Student: A methionine on a helix of the target offers a greasy side chain to anything that docks there. The target is a cytoplasmic protein from Gammaproteobacteria, and the binder is a nanobody.

The target sequence is MHSYRLVVRREGRTVGHFETMGMNALEDACRARTMFENESGCQCELWVADSERRILESSPQGMKILASEKCYRPA

The starting nanobody is QVQLVESGGGLVQAGGSLRLSCAASGSIFSKYIMGWYRQAPGKERELVAAISSNSDSAYYADSVKGRFTISRDNAKNTVYLQMNSLKPEDTAVYYCAAFNPDTEKRYWGQGTQVTVSS

Folding the sequences together gives this model.
Amino acid sequence: MHSYRLVVRREGRTVGHFETMGMNALEDACRARTMFENESGCQCELWVADSERRILESSPQGMKILASEKCYRPA
Amino acid sequence: QVQLVESGGGLVQAGGSLRLSCAASGSIFSKYIMGWYRQAPGKERELVAAISSNSDSAYYADSVKGRFTISRDNAKNTVYLQMNSLKPEDTAVYYCAAFNPDTEKRYWGQGTQVTVSS
């Protein structure tokens, strides 16, 4: 199962992100891309994550997972 | 055709909060991507937040991320913008918008004024 990130730029400057997940993640990202790119001067880049990395903490009681972050690459 | 009516704007001190509402009528609300734009005097209109039709995904402009929250209630055909930690630079007319991804048509409300005093 993949997650997607749509990087939204206006006149070359990143203004925000749209992130999707779940069964309809790609369709939702493509529909949002259509919305953003209908505005003059707006461009989007689509990124996909098919893996995660974990940030761990070691303690006397063992390992704890502090965070799990998606690894995005160009789609 | 979709008709959009905003409410909830007003005057608020910096650091305060407001909740905007947008009631939609006339079409199948559940298919649209709903959003809030704002336009300050002398500036271009900018997208502030948008929410997917299934409510699973939201966009926030970097300038409002962590302070504003968009939500929708498809049973009531209403979209909301909760605005917290307001700053004078948030002063603008806020517009509700609906986008139909199938037809690529965008519909606009008339706008509601938000004024944040320092």

How do they meet?

Tutor: Every structure and binding effect here is computed, and none is measured. Numbering runs sequentially along each chain, with no antibody scheme. That methionine, target Met35, touches binder Ile33 in CDR1 and Phe99 in CDR3. CDR2 lies along the target strand from Val15 to Glu19, while binder Tyr37 and Arg106 reach target Glu39. The starting nanobody is our first working design, and each variant is made from, and compared with, the working design of the moment.

Student: What does Y59I do in CDR2?

Tutor: It is predicted to weaken binding greatly. Binder Tyr59 rests against target Val8, Gly16, His17, Phe18 and Phe36, and hydrogen-bonds to the Val15 backbone. With isoleucine, no reliable docking emerges. A short, branched side chain probably cannot cover this patch as a flat ring does.

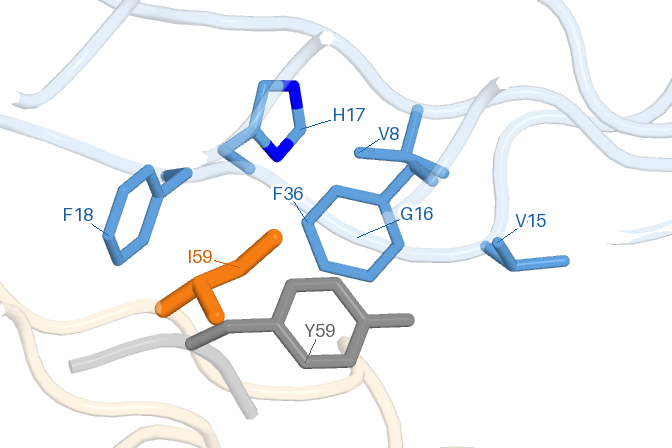
Y59I, with the old side chain gray, the new one orange, and target Val8, Val15, Gly16, His17, Phe18 and Phe36 blue. The close-ups each come from a single predicted structure, whose polar contacts are dashed; the text follows the consensus of the predictions, so the two can differ.

Student: And S52E with Y59Q?

Tutor: Computed binding goes down sharply. Binder Ser52 only grazes target Phe18, and the variant cannot be placed with certainty. Losing the Tyr59 ring is the likelier cause, though the added charge may contribute.

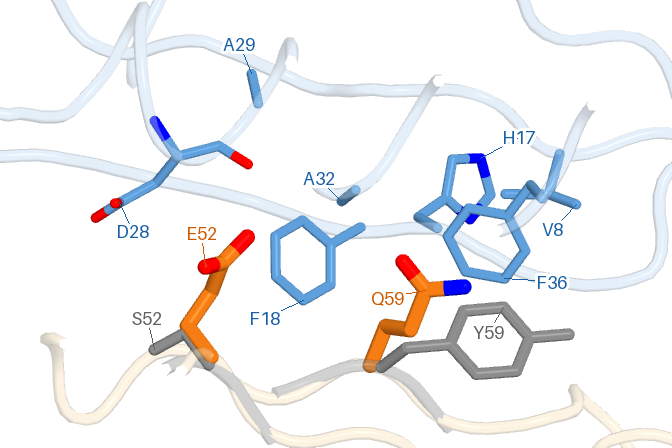
Y59Q and S52E overlaid on the earlier pose, near target Phe18, Asp28 and Phe36.

Student: What about M34L, A58T and P101A?

Tutor: Predicted affinity rises, and this becomes the working design. Binder Ala58 hardly reaches the target strand, whereas Thr58 makes a backbone-to-backbone hydrogen bond with target Glu19, perhaps because threonine favors an extended chain. Binder Leu34 has no steady contact, and Ala101 leans on target Arg31 as proline does. Target Asp28 trades its hydrogen bond with binder Asn54 for bonds with Ser55 and Ser57, and binder Ile33 gains contact with target Ala32. No one mutation can take the credit.

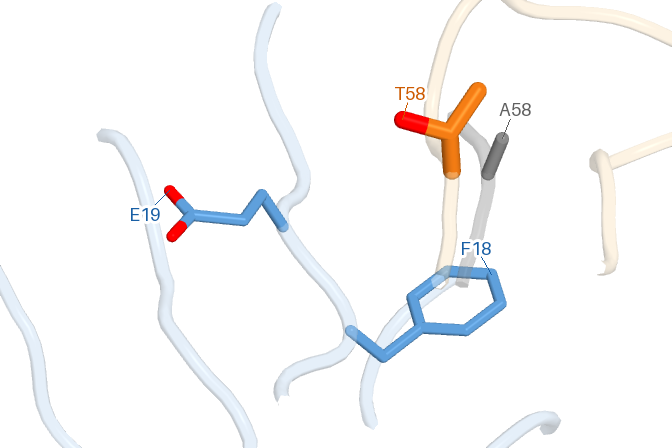
A58T beside target Phe18 and Glu19.

Student: How do F99S, A101P and R106F fare in CDR3?

Tutor: They are predicted to impair binding severely. Binder Phe99 covers target Thr34 and Met35, while Arg106 hydrogen-bonds to the Met35 backbone and forms a salt bridge with Glu39. The variant has no dependable placement. Since Pro101 merely restores the starting residue, the other two mutations are more suspect.

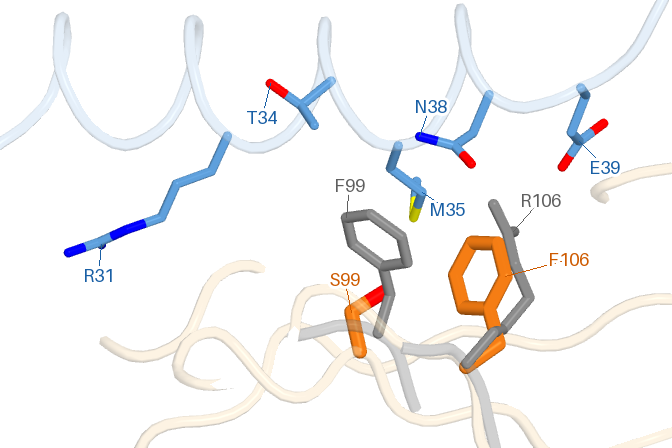
F99S and R106F overlaid on the earlier pose, near target Thr34, Met35 and Glu39.

Student: What happens with S55H, Y59S and A101E?

Tutor: Predicted affinity falls steeply. These replace the serine bonded to target Asp28, the ring on the target strand and the alanine against target Arg31. Glutamate might in principle pair with that arginine, but the complex is too uncertain to show it.

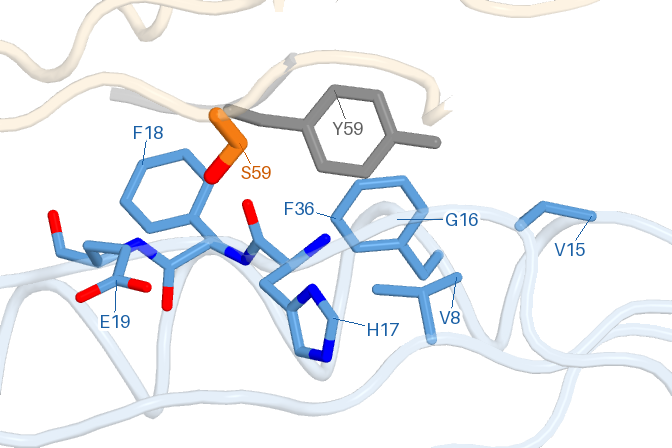
Y59S overlaid on the earlier pose, near target Val8, Phe18 and Phe36.

Student: And F99V alone?

Tutor: Computed binding drops a long way. Valine is still hydrophobic, yet the nanobody no longer docks convincingly. The phenylalanine's reach and broad face seem necessary to cover target Thr34 and Met35.

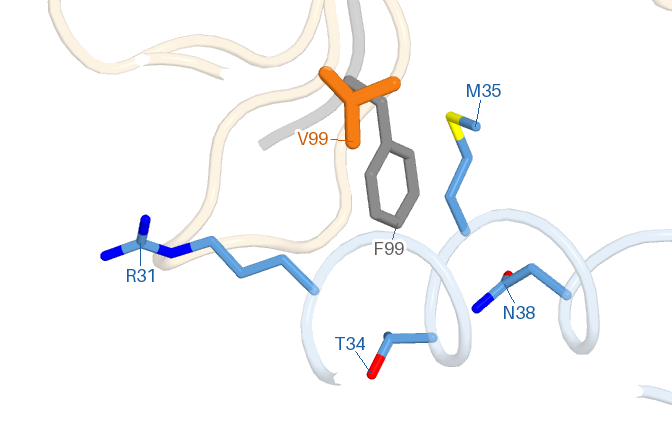
F99V overlaid on the earlier pose, near target Arg31, Thr34, Met35 and Asn38.

Student: What of I33V, S57V and Y59E?

Tutor: The combination is predicted to weaken binding greatly. Binder Ile33 sits against target Arg31, Ala32 and Met35, and Ser57 touches Phe18 and Thr20 while hydrogen-bonding to Asp28. The new contacts are unresolved, but trimming the isoleucine, removing the serine hydroxyl and putting charge on a largely nonpolar patch could each hurt.

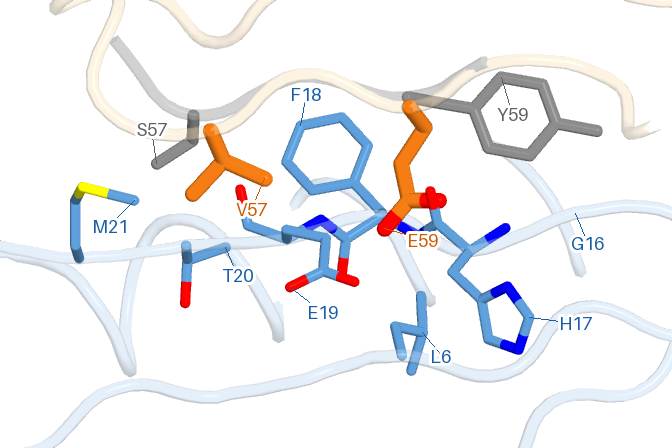
Y59E and S57V overlaid on the earlier pose, near target His17, Phe18 and Thr20.

Student: How about K31G with E104K?

Tutor: This pair is predicted to strengthen binding, and both mutations join the working design. Binder position 31 only brushes target Arg31, before and after. Lys104 keeps the glutamate's contact with target Thr34 but loses its hydrogen bond to Asn38. The contacts don't explain the gain, although removing a lysine near the target arginine might ease repulsion.

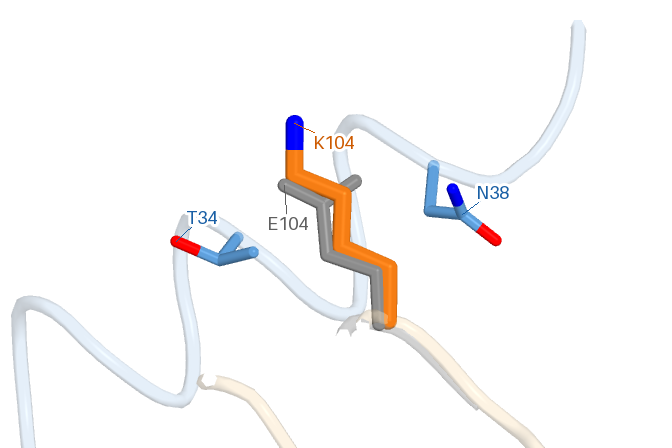
E104K beside target Thr34 and Asn38.

Student: What do G31L, S52N and Y59F do?

Tutor: Predicted affinity falls sharply. Binder Phe59 touches the same target residues as the tyrosine, and Leu31 still only skims target Arg31. Binder Asn52 now presses on target Asp28, Ser57 loses its packing there, and Tyr37 gains packing against target Glu39. Crowding around Asp28, the missing tyrosine hydroxyl or lost glycine flexibility could be responsible; this variant cannot separate them.

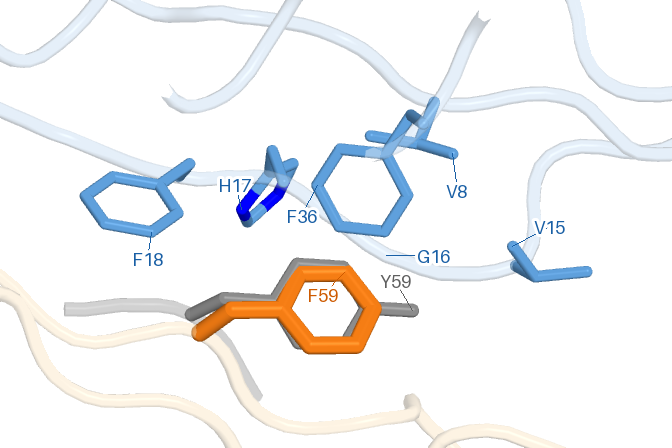
Y59F among target Val8, Val15, His17, Phe18 and Phe36.

Student: And N54G, S57Q and T58Y, all in CDR2?

Tutor: Computed binding goes down heavily. Binder position 54 loses only faint contacts. Gln57 keeps the serine's packing but hydrogen-bonds to the target Met21 backbone instead of Asp28, and Tyr58 lacks the backbone bond to target Glu19. Together the mutations may ease the loop away from the strand.

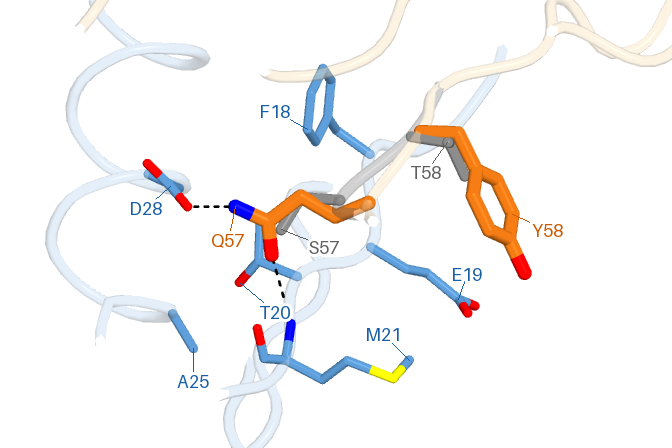
S57Q and T58Y near target Phe18, Glu19, Met21 and Asp28.

Student: What does K105R do?

Tutor: Predicted affinity is essentially unchanged, so the working design keeps Lys105. Neither side chain at this CDR3 position makes lasting contact with the target, and the charge stays the same.

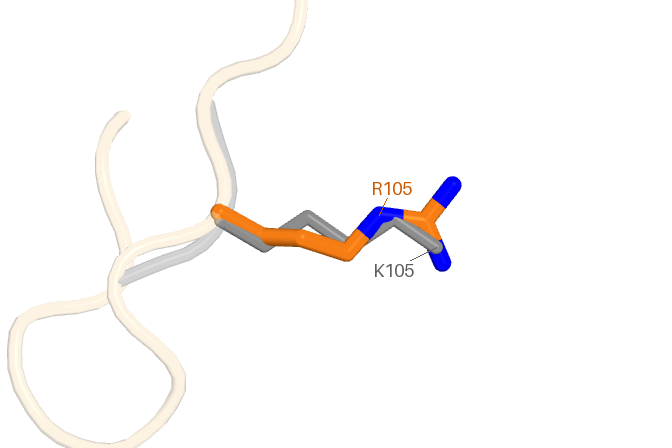
K105R, with no target residue close enough to draw.

Student: How do I33V, S57D and Y59L fare?

Tutor: They are predicted to impair binding severely. No trustworthy arrangement emerges, so the reasons are inferred. Binder Asp57 would face the like charge of target Asp28, which the serine hydrogen-bonds to. Leu59 lacks a ring to lay against target Phe18 and Phe36, and Val33 offers the helix less surface.

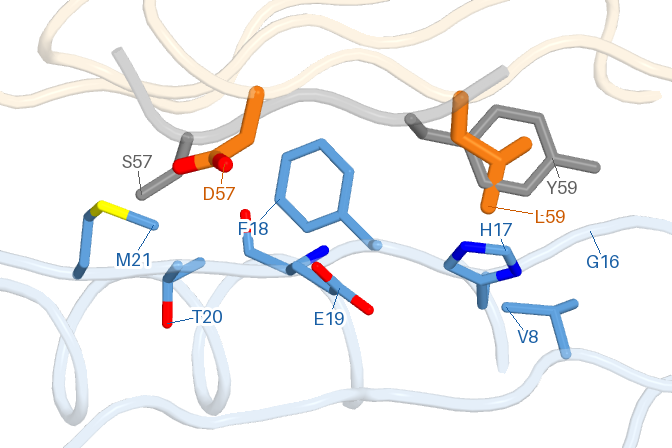
Y59L and S57D near target Val8, Phe18 and Thr20.

Student: What about I33R, T58I and Y59K?

Tutor: Predicted affinity drops a great deal. Two binder residues that pack against the target become long and positive, one of them beside target Arg31, which plausibly costs packing and adds repulsion. The docking is too doubtful to tell whether Ile58 keeps the backbone bond to target Glu19.

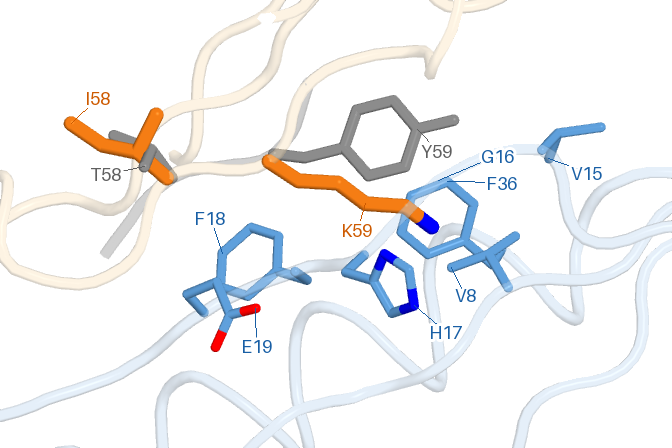
Y59K and T58I overlaid on the earlier pose, near target Phe18, Glu19 and Phe36.

Student: And S55K, T58W and A101S?

Tutor: Computed binding stays about level, and the working design is unchanged. Binder Lys55 gives up the hydrogen bond to target Asp28, while Trp58 keeps the backbone bond and adds packing against target Glu19 and Met21. Ser101 still touches target Arg31. Elsewhere, binder Tyr59 bonds to the target Val15 backbone, and binder Glu44 comes near the like-charged target Glu11. Gains and losses may cancel, and bulk at position 58 can evidently be accommodated.

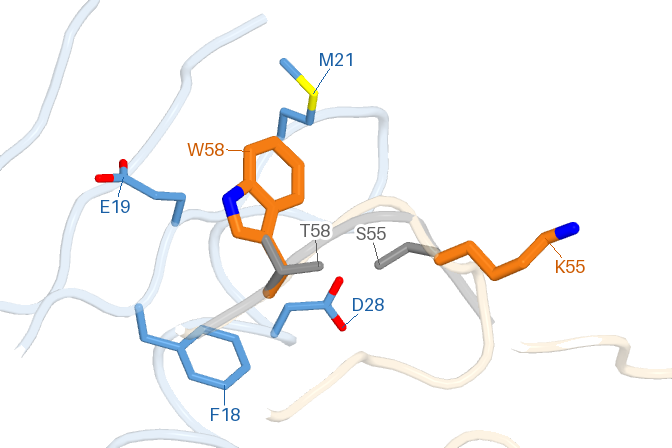
T58W and S55K near target Phe18, Glu19, Met21 and Asp28.

Student: What happens with G31D and Y59H?

Tutor: The pair is predicted to weaken binding greatly. Binder Gly31 scarcely meets target Arg31, and without a settled complex there is no evidence that aspartate pairs with it. Histidine is aromatic, but smaller and more polar than tyrosine, so it may suit target Val8, Phe18 and Phe36 poorly.

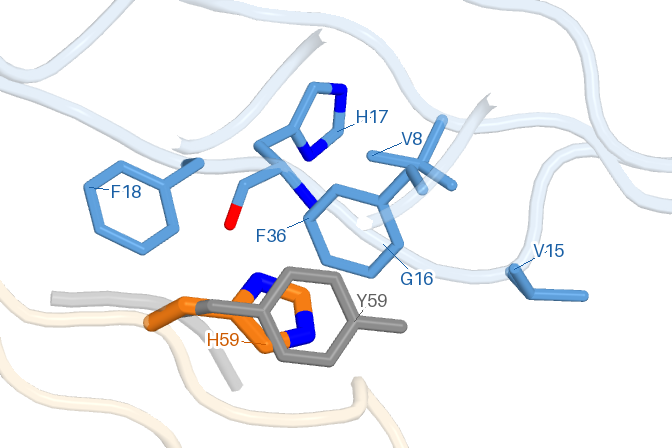
Y59H among target Val8, His17, Phe18 and Phe36.

Student: How about R106L alone?

Tutor: Predicted affinity falls steeply. Binder Arg106 holds both the target Met35 backbone and the Glu39 carboxylate, whereas leucine makes no stable contact. With only one mutation involved, losing that hydrogen bond and salt bridge is the likely cause.

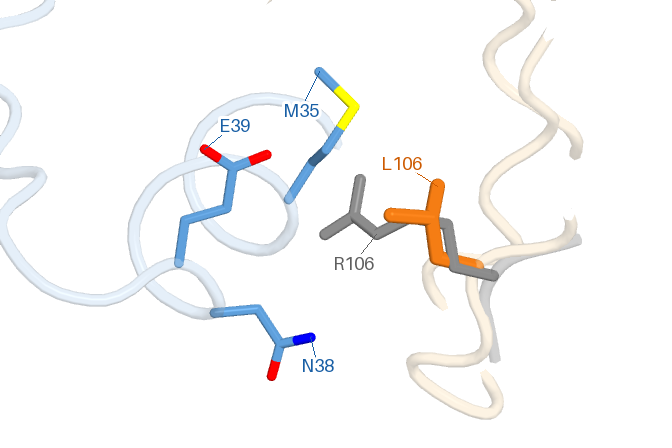
R106L near target Met35, Asn38 and Glu39.

Student: What does F29S do in CDR1?

Tutor: Computed binding goes up, and Ser29 enters the working design. Neither residue touches the target consistently, so the contacts offer no explanation. An effect on the shape of CDR1 is possible, but only a guess.

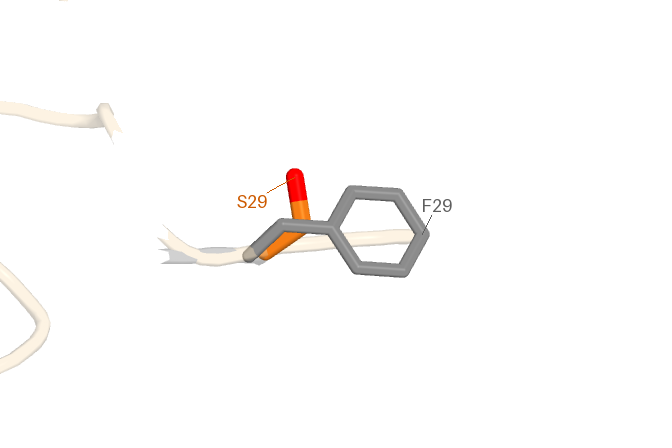
F29S, with no target residue close enough to draw.

Student: And G31A, A50L and F99A?

Tutor: These are predicted to impair binding greatly. Binder Phe99 lies against target Thr34, Met35 and Asn38, while Ala50 lightly touches Met35 and Gly31 grazes Arg31. The variant finds no clear placement. Losing the ring fits the F99V result, though Leu50 might also crowd the methionine.

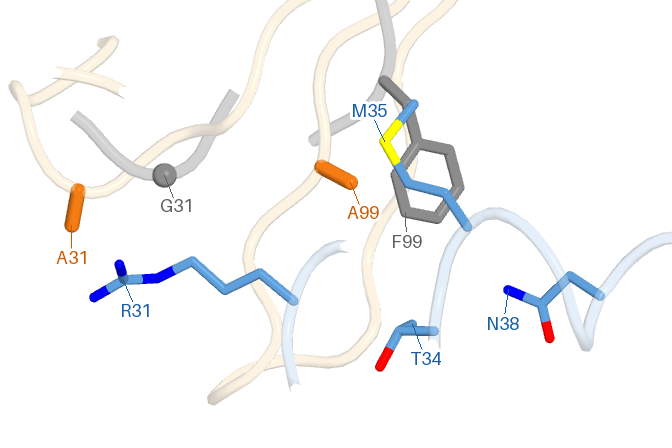
F99A and G31A near target Arg31, Thr34, Met35 and Asn38.

Student: What about A50K with S55E?

Tutor: Computed binding goes down sharply, so neither mutation is kept. The new contacts are uncertain, but binder Lys50 would bring bulk and charge beside target Met35, and Glu55 would replace a hydrogen-bond partner of target Asp28 with a like charge. Either could account for the loss.

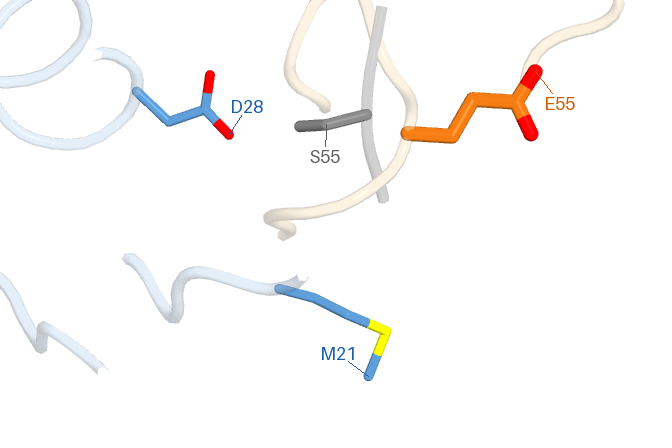
S55E overlaid on the earlier pose, near target Met21 and Asp28.

Student: Which design comes out best overall?

Tutor: The one carrying F29S, K31G, M34L, A58T, P101A and E104K. Its predicted binding is far stronger than that of the starting nanobody, and its interface is modelled with confidence.

Its sequence is QVQLVESGGGLVQAGGSLRLSCAASGSISSGYILGWYRQAPGKERELVAAISSNSDSTYYADSVKGRFTISRDNAKNTVYLQMNSLKPEDTAVYYCAAFNADTKKRYWGQGTQVTVSS

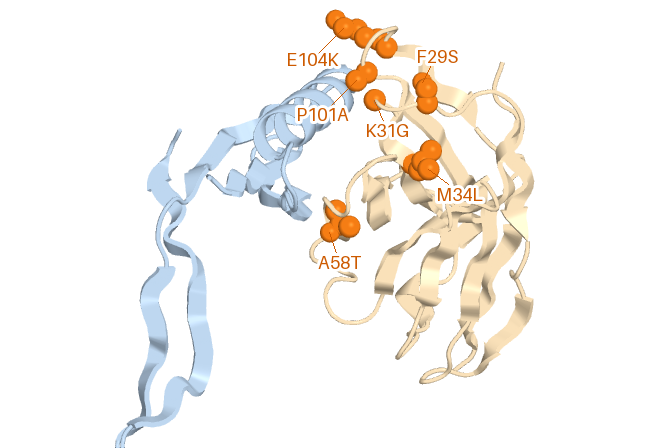
The whole final complex, with the target pale blue, the binder pale orange, and side chains that differ from the start as orange spheres.

Student: So what does this target want from a binder?

Tutor: The predictions favor two aromatic anchors and a charged one: binder Tyr59 on the patch around target Val8, Phe18 and Phe36, binder Phe99 over target Thr34 and Met35, and binder Arg106 joining the target Met35 backbone and Glu39. A single mutation at any of the three greatly lowers predicted affinity, even when the replacement is hydrophobic.

The evidence around them is softer, because those mutations come in groups. It favors Ile33 against the target helix, small residues at binder positions 50 and 52, and Ser57 bonded to target Asp28, helped by Ser55. At position 58, the backbone bond to target Glu19 seems to matter more than side-chain size. In the final model, binder Tyr60 and Asp62 extend that backbone pairing to target His17 and Val15, and framework Tyr37, Glu44 and Leu47 meet target Glu39, Arg10 and Phe36 respectively, though no variant tests them.

The predictions argue against shrinking the aromatic anchors, removing the arginine, placing acids beside target Asp28, or pushing charge against Met35 and the nonpolar patch. They favor leaving those contacts intact and making changes around them, in CDR1 and at binder positions 58, 101 and 104.